Interviewer: Our binder covers a mostly helical surface, with an adjoining loop, on an antibiotic biosynthesis monooxygenase from Pseudonardiales-type actinobacteria, the order Pseudonocardiales. It is a nanobody of 115 residues.

The target sequence is: MLLVCRFSVSPDDVPRFTDRAARALELLAAQPGCRGGEAGRAIEAPEQWVLTVRFDSVDAYRRALGPFPVREHVHPLLAEADTSTESTHETLLSVTPGGSAARHPSLLT

The starting binder is: QLQLVESGGGLVQAGGSMRLSCAASRNIADYLVGWHRQAPGKQRELVAKIHRTYTGYADSVKGRFTISRDNTKNTVYLQMNSLKVEDTAVYYCAAYNFSENNWYWGQGTQVTVSS

Predicted starting complex, target first:
Amino acid sequence: MLLVCRFSVSPDDVPRFTDRAARALELLAAQPGCRGGEAGRAIEAPEQWVLTVRFDSVDAYRRALGPFPVREHVHPLLAEADTSTESTHETLLSVTPGGSAARHPSLLT
Amino acid sequence: QLQLVESGGGLVQAGGSMRLSCAASRNIADYLVGWHRQAPGKQRELVAKIHRTYTGYADSVKGRFTISRDNTKNTVYLQMNSLKVEDTAVYYCAAYNFSENNWYWGQGTQVTVSS
């Protein structure tokens, strides 16, 4: 499961946003079934940011959002994300370095 | 599950004000709640959202619209000031809980702004 959140961050807000994103990533990465994540900024559009987090499953994602520290520090950040695009995705294909593509069955009908 | 009922829509002259209400069937204090609108022949667009103390607005309504909530009444409001003809649409309330990963939608309320 892939979490992909997009943000418009003004230059004045970058230090605060970066601190909030770092804390959110650390809290999520400590949860069972989280595979890690990253925050980045568009090279050609520096006010456009993305937060990505990988989970073993949709259920792992849902459980990761339950603990009090995640509800307190992560939910507010996710609520600020751009809602014009979907943020939660099935992982249908994955590759590790040096490996072959792994295909995953869809849970959608 | 969660039911959402919009009210407060109707006819208003350009430059006027109107307040929409979204009444929830249960506590929504921890939900991401949004007002969306759809004009005839157009895509539905997010107008305003609220989560706890955070509020966000579409550029087209900033400074004119205000989202707020009263958690004691399980209700979210949209105050619309300085209304324009282009604000004419059906307005929908939507609520999302991150832990459930579920969206809930109201049936909509018509807002018509006449010149």

How do they meet?

Designer: Every structure and binding outcome here is computed rather than measured. Numbering runs sequentially along each chain, without an antibody scheme. The binder's three loops, CDR1, CDR2 and CDR3, gather around the target's stretch from Leu65 to Ala81.

Interviewer: Binder Leu32, in CDR1, rests against target Ala79. Could Leu32 to Ile give a tighter hold?

Designer: No, the predicted hold is far looser, and no reliable bound arrangement emerges. Isoleucine is just as greasy but branches nearer the backbone, so shape probably matters here. Leu32 stays.

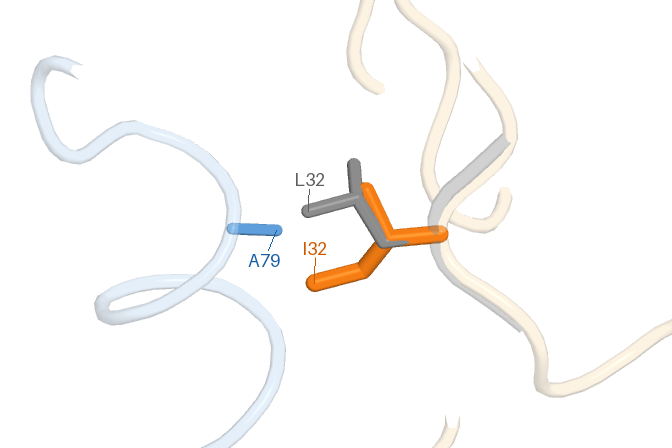
Leu32 to Ile, overlaid on the earlier pose beside target Ala79, with the old side chain gray, the new one orange and the target blue. In every panel, a dashed line is a polar contact in that particular model; a bond that most other predictions lack is treated as absent in the text.

Interviewer: Binder His51, in CDR2, lies against target His75, Pro76 and Ala79. Should I worry that His51 to Phe might wreck binding?

Designer: No, it is predicted to enhance binding greatly. Phenylalanine meets the same residues, and its nonpolar ring likely suits the proline ring and alanine methyl better than polar histidine does. This mutant becomes the current lead.

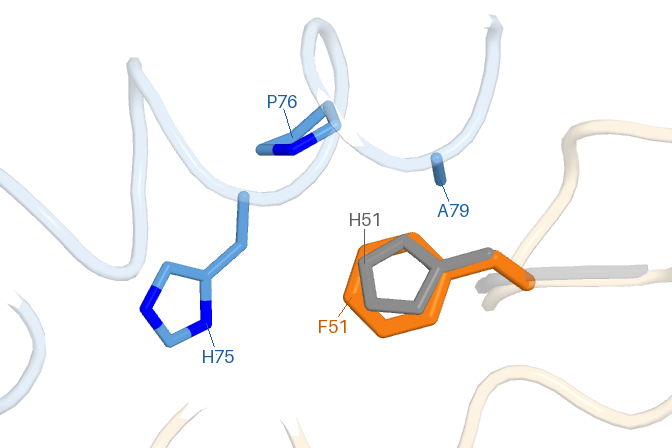
His51 to Phe, with target His75, Pro76 and Ala79.

Interviewer: Binder Tyr54, also in CDR2, leans on target Glu80. Is Tyr54 to His harmful or helpful?

Designer: Very harmful, the prediction says. Histidine only grazes target Pro76 and Glu80, so in this design the smaller ring may fit less snugly. The current lead keeps Tyr54.

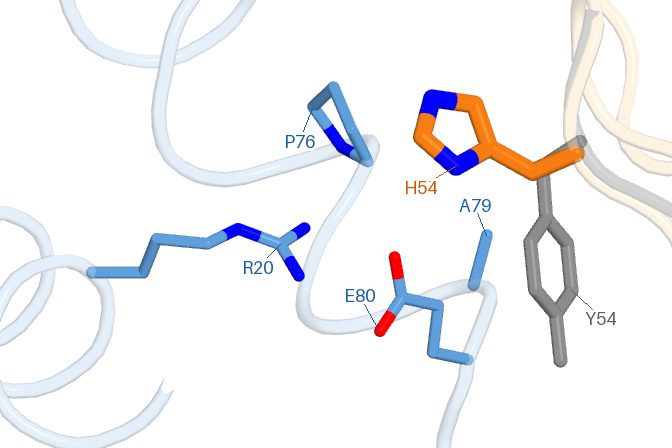
Tyr54 to His, with target Arg20, Pro76, Ala79 and Glu80.

Interviewer: Lys49, in the binder's CDR2, hydrogen-bonds to the backbone of target Ala79 and Ala81. Does the binder bind better with Lys49 to Phe?

Designer: No, it is expected to bind far worse, and its placement becomes uncertain. Backbone carbonyls at a helix end welcome a positive hydrogen-bond donor, and phenylalanine presumably suffers for offering neither charge nor donor. Lys49 remains.

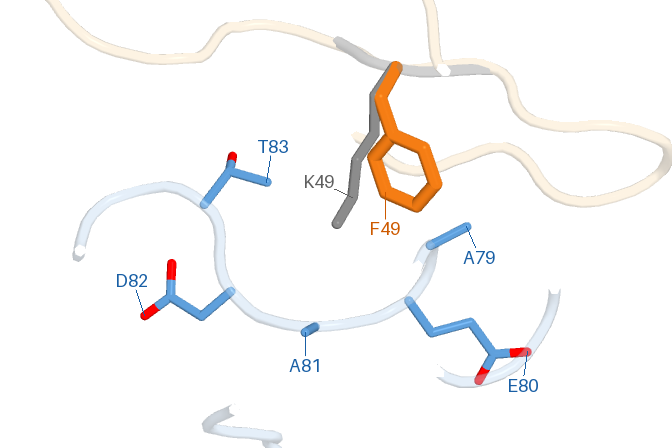
Lys49 to Phe, overlaid on the earlier pose, with target Ala79, Glu80, Ala81, Asp82 and Thr83.

Interviewer: Binder Asn101, in CDR3, touches target Tyr61. If we change Asn101 to Val, does the binder hold on any differently?

Designer: Yes, it is predicted to hold on better. Valine keeps the Tyr61 contact and adds target Thr88, and may sit more comfortably there than a polar amide. Val101 joins Phe51 in the current lead.

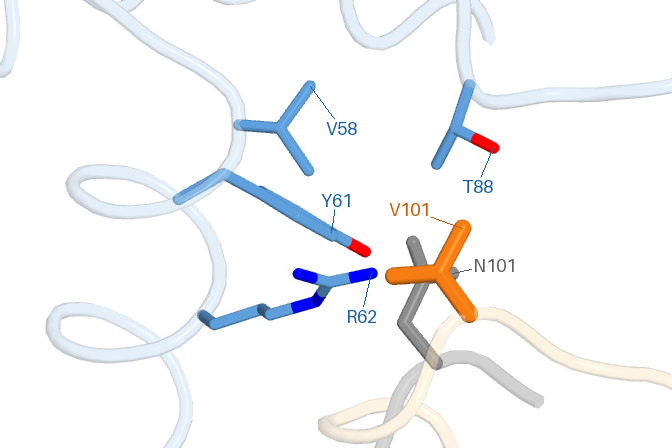
Asn101 to Val, with target Val58, Tyr61, Arg62 and Thr88.

Interviewer: Back at binder Tyr54, against target Glu80, is Tyr54 to Arg bad news for binding?

Designer: Yes, it's bad news in the prediction. Arginine settles against target Pro76 and near target Arg20, where repulsion between positive charges may contribute. The edit is dropped.

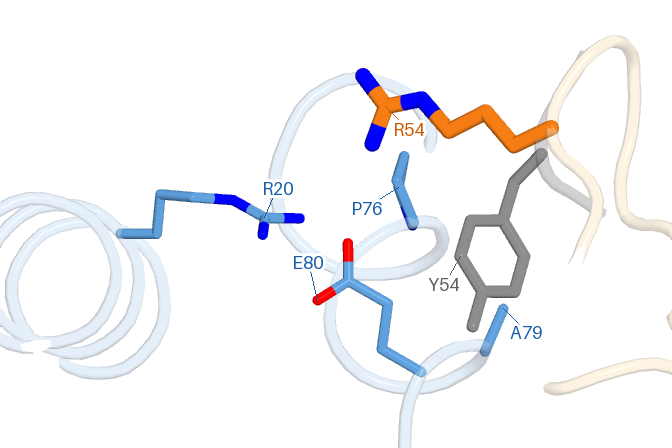
Tyr54 to Arg, with target Arg20, Pro76, Ala79 and Glu80.

Interviewer: Binder Phe51 covers target His75, Pro76 and Ala79. Could Phe51 to Met tighten the hold?

Designer: No, the computed hold is much looser. Methionine reaches His75 and Ala79 but loses Pro76, although binder Tyr54 picks up target Ala79. A flexible hydrophobic chain seems a poor substitute for a broad, flat ring, and Phe51 stays.

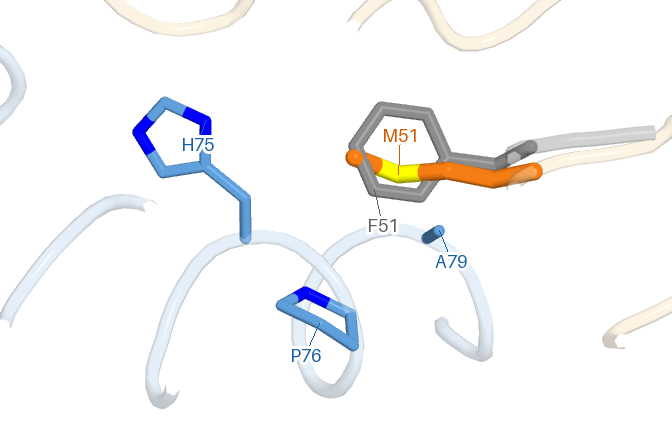
Phe51 to Met, with target His75, Pro76 and Ala79.

Interviewer: Binder Phe98, in CDR3, nestles against target His75, Leu78 and Ala79. Should I worry about Phe98 to Ser?

Designer: Yes, binding is predicted to worsen sharply, with no dependable picture of the complex. Small, polar serine probably leaves that largely nonpolar patch uncovered. Phe98 is kept.

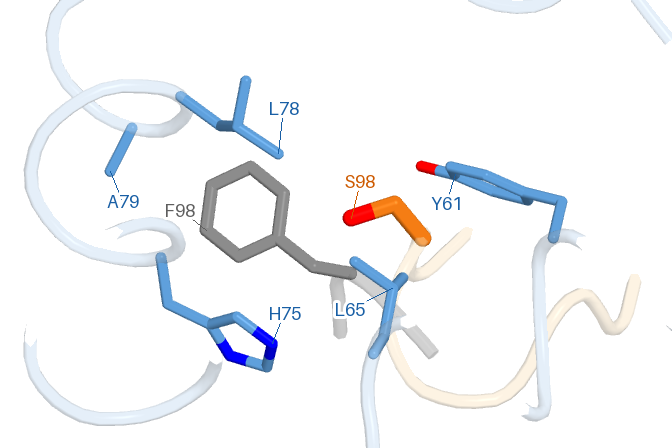
Phe98 to Ser, with target Tyr61, Leu65, His75, Leu78 and Ala79.

Interviewer: Take binder Phe51 again, on target His75, Pro76 and Ala79. Is Phe51 to Tyr harmful or helpful?

Designer: Neither, going by the prediction. Tyrosine preserves those contacts, which suggests that the six-membered ring does the work and the hydroxyl adds little. The current lead retains phenylalanine.

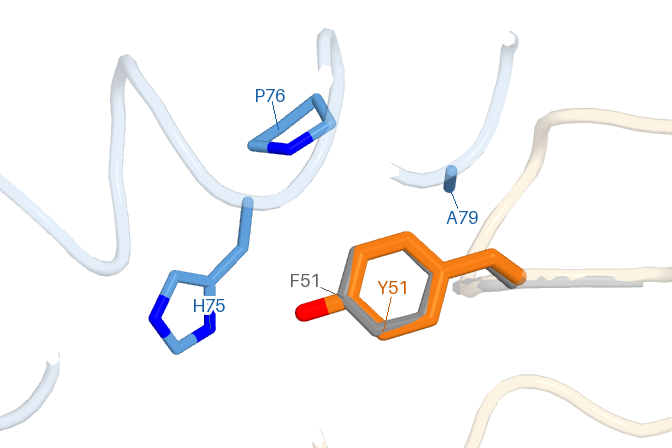
Phe51 to Tyr, with target His75, Pro76 and Ala79.

Interviewer: Binder Asn102, in CDR3, has no consistent contact with the target. Is binding better with Asn102 to Pro?

Designer: No, it is predicted to be worse. Proline has no regular partner either, but neighboring Val101 loses its contact with target Tyr61. Proline restricts the backbone and may reshape the loop, so Asn102 stays.

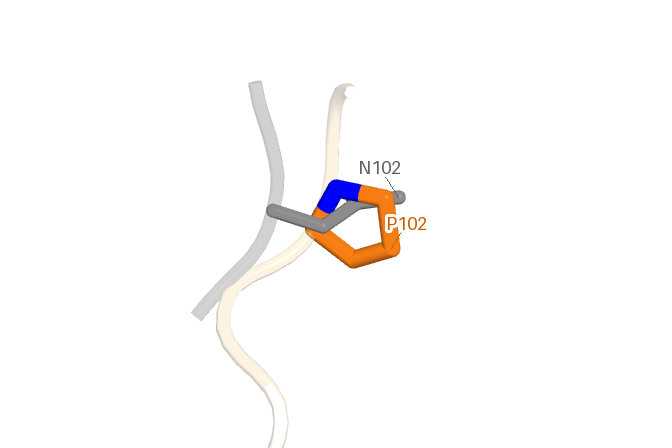
Asn102 to Pro, with no target residue close enough to draw.

Interviewer: Binder Lys49 bonds to the target backbone at Ala79 and Ala81. If we swap in the Lys49 to Ser mutant, does the hold change?

Designer: Yes, it loses much of its predicted hold and finds no convincing position on the target. Serine can donate a hydrogen bond, but it is short and neutral. Together with phenylalanine, this suggests the site needs lysine's charge on a long arm. Lysine remains.

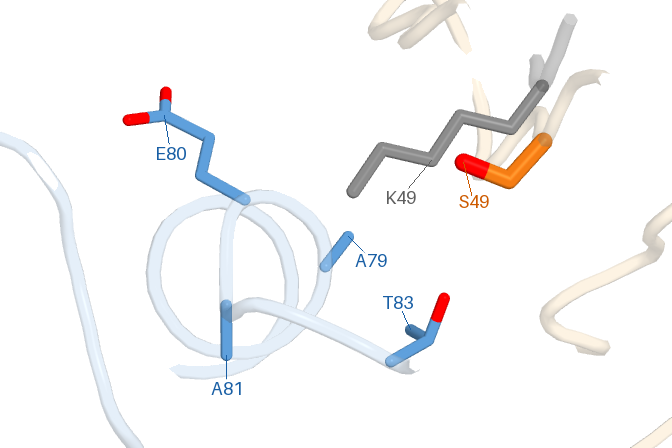
Lys49 to Ser, with target Ala79, Glu80, Ala81 and Thr83.

Interviewer: Binder Val101 sits against target Tyr61 and Thr88. Is Val101 to Gly bad news?

Designer: No, it is predicted to be neither good nor bad. Glycine merely brushes target Arg62, while binder Leu46 now meets target Thr83 and binder Tyr96 hydrogen-bonds to Arg62. Those gains may compensate, or valine's earlier advantage may partly reflect removing asparagine. The current lead keeps Val101.

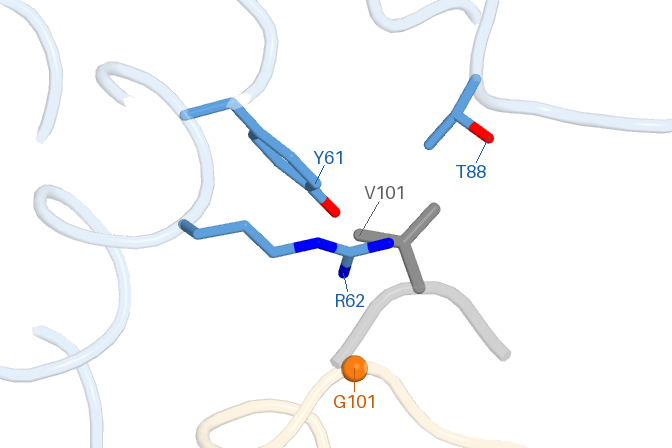
Val101 to Gly, with target Tyr61, Arg62 and Thr88.

Interviewer: In the current lead, CDR3's Ser99 only skims target Arg62, Leu65, Gly66, Arg71 and His75. Could Ser99 to Ala give a tighter hold?

Designer: No, the modelled hold stays similar. Alanine rests on Leu65, and the backbone of binder Glu100 gains a hydrogen bond to target Arg62. The serine hydroxyl appears dispensable, but the edit isn't carried forward.

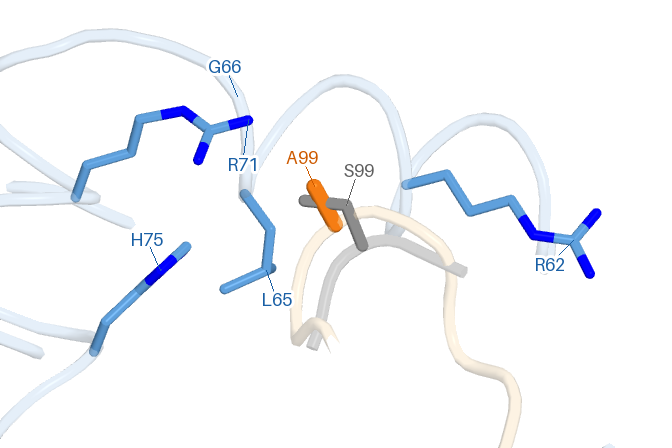
Ser99 to Ala, with target Arg62, Leu65, Gly66, Arg71 and His75.

Interviewer: Binder Tyr96, in CDR3, makes glancing contact with target Thr88. Should I worry that Tyr96 to Arg might wreck binding?

Designer: No, a large improvement is predicted. Arginine hydrogen-bonds to target Tyr61 and Ser87. Binder Tyr54 also gains contact with target Ala79, and binder Val101 with target Val58. The long, flexible side chain likely delivers its donors to partners that the rigid ring misses. Arg96 enters the current lead.

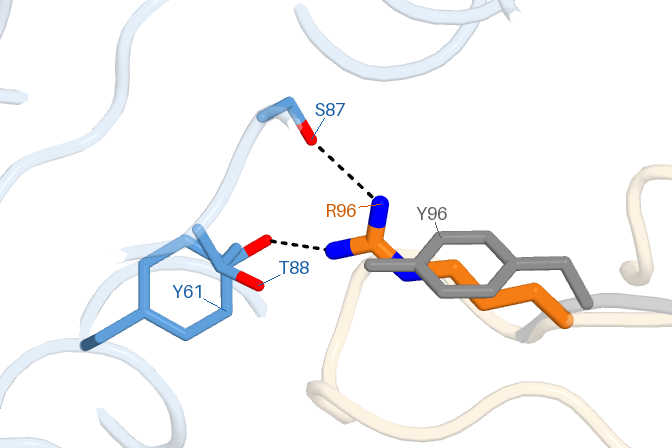
Tyr96 to Arg, with target Tyr61, Ser87 and Thr88.

Interviewer: Binder Val101 now touches target Val58, Tyr61 and Thr88. Is Val101 to Thr harmful or helpful?

Designer: Apparently neither, as computed. Threonine keeps Tyr61 and Thr88 but loses Val58. It has nearly valine's shape, and this seemingly tolerant position accepts its hydroxyl. Valine stays.

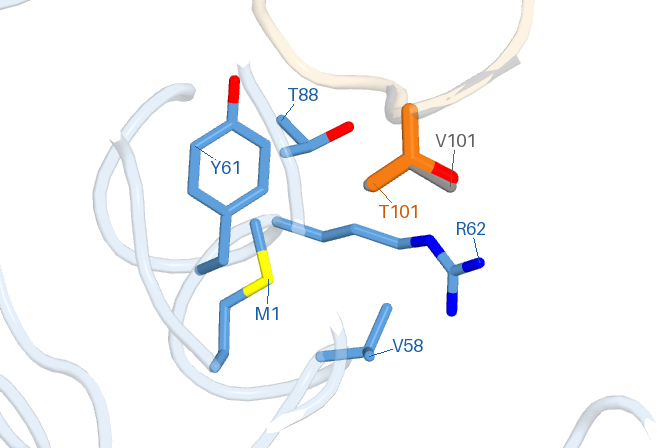
Val101 to Thr, with target Met1, Val58, Tyr61, Arg62 and Thr88.

Interviewer: Binder Tyr54 now lies against target Ala79 and Glu80. Does the binder bind better with Tyr54 to Lys?

Designer: No, predicted binding is about the same, even though lysine forms no lasting contact. The contacts don't explain why it is tolerated when histidine and arginine are not. Those mutants lack Arg96, which might make this position matter less, but that is a guess. Tyr54 remains.

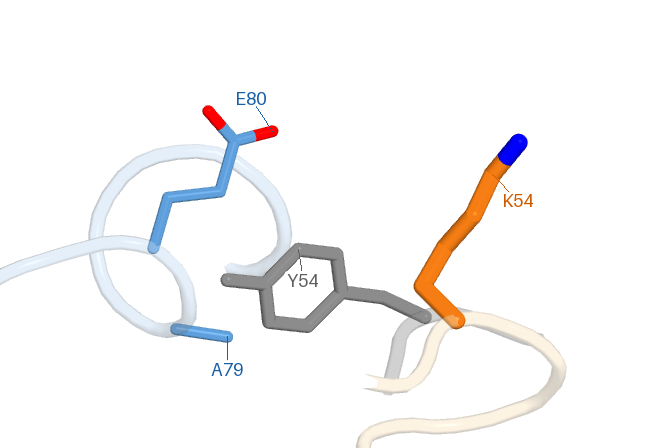
Tyr54 to Lys, with target Ala79 and Glu80.

Interviewer: Binder Ser99 now touches target Leu65 and hydrogen-bonds to its backbone. With Ser99 to Gln, does the binder hold on any differently?

Designer: Not really; the expected hold is much as before. Glutamine lies along target Arg62, Leu65 and Gly66, and hydrogen-bonds to Arg71 and the Arg62 backbone. The cost of immobilizing a longer polar chain and stripping away its water may cancel those gains. Ser99 stays.

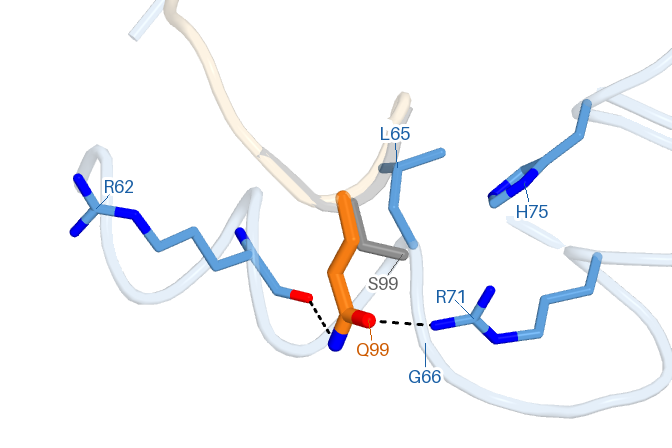
Ser99 to Gln, with target Arg62, Leu65, Gly66, Arg71 and His75.

Interviewer: Which design ranks best overall?

Designer: The one combining His51 to Phe, Asn101 to Val and Tyr96 to Arg. It is predicted to bind far better than the start, and its interface is modelled with confidence.

Its sequence is: QLQLVESGGGLVQAGGSMRLSCAASRNIADYLVGWHRQAPGKQRELVAKIFRTYTGYADSVKGRFTISRDNTKNTVYLQMNSLKVEDTAVYYCAARNFSEVNWYWGQGTQVTVSS

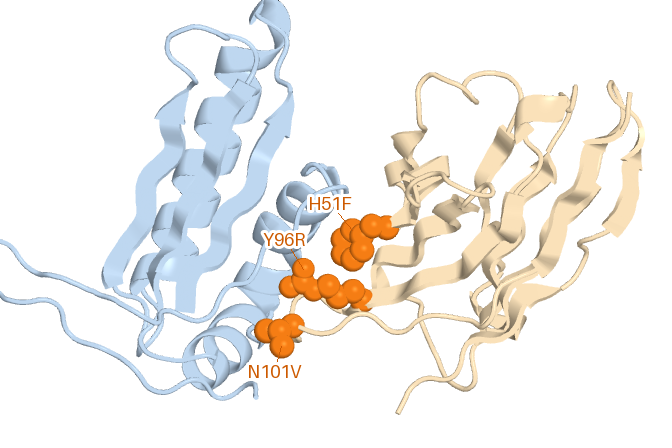
The whole final complex, with the target pale blue, the binder pale orange and the side chains that differ from the start as orange spheres.

Interviewer: What does this target want from a binder?

Designer: The predictions favor aromatic cover over the target helix bearing His75, Pro76, Leu78 and Ala79, with Phe or Tyr at binder position 51, Phe at 98 and Leu at 32 alongside. They also favor long, positive hydrogen-bond donors: binder Lys49 for the target backbone at Ala79 and Ala81, and binder Arg96 for target Tyr61 and Ser87. In the final model, target Arg71 forms a salt bridge with binder Asp30 and a backbone hydrogen bond with binder Arg52, though no mutant tests either.

Binder position 99 accepts Ser, Ala or Gln. At 101, Val outranks Asn, with Gly and Thr comparable to Val. At 54, Tyr is the safest choice, though Lys matches it in the design carrying Arg96.

The predictions disfavor Ile at 32, Phe or Ser at 49, His or Met at 51, His or Arg at 54, and Ser at 98. They also disfavor Pro at 102, where a residue with no stable contact of its own seems able to disturb its neighbor's.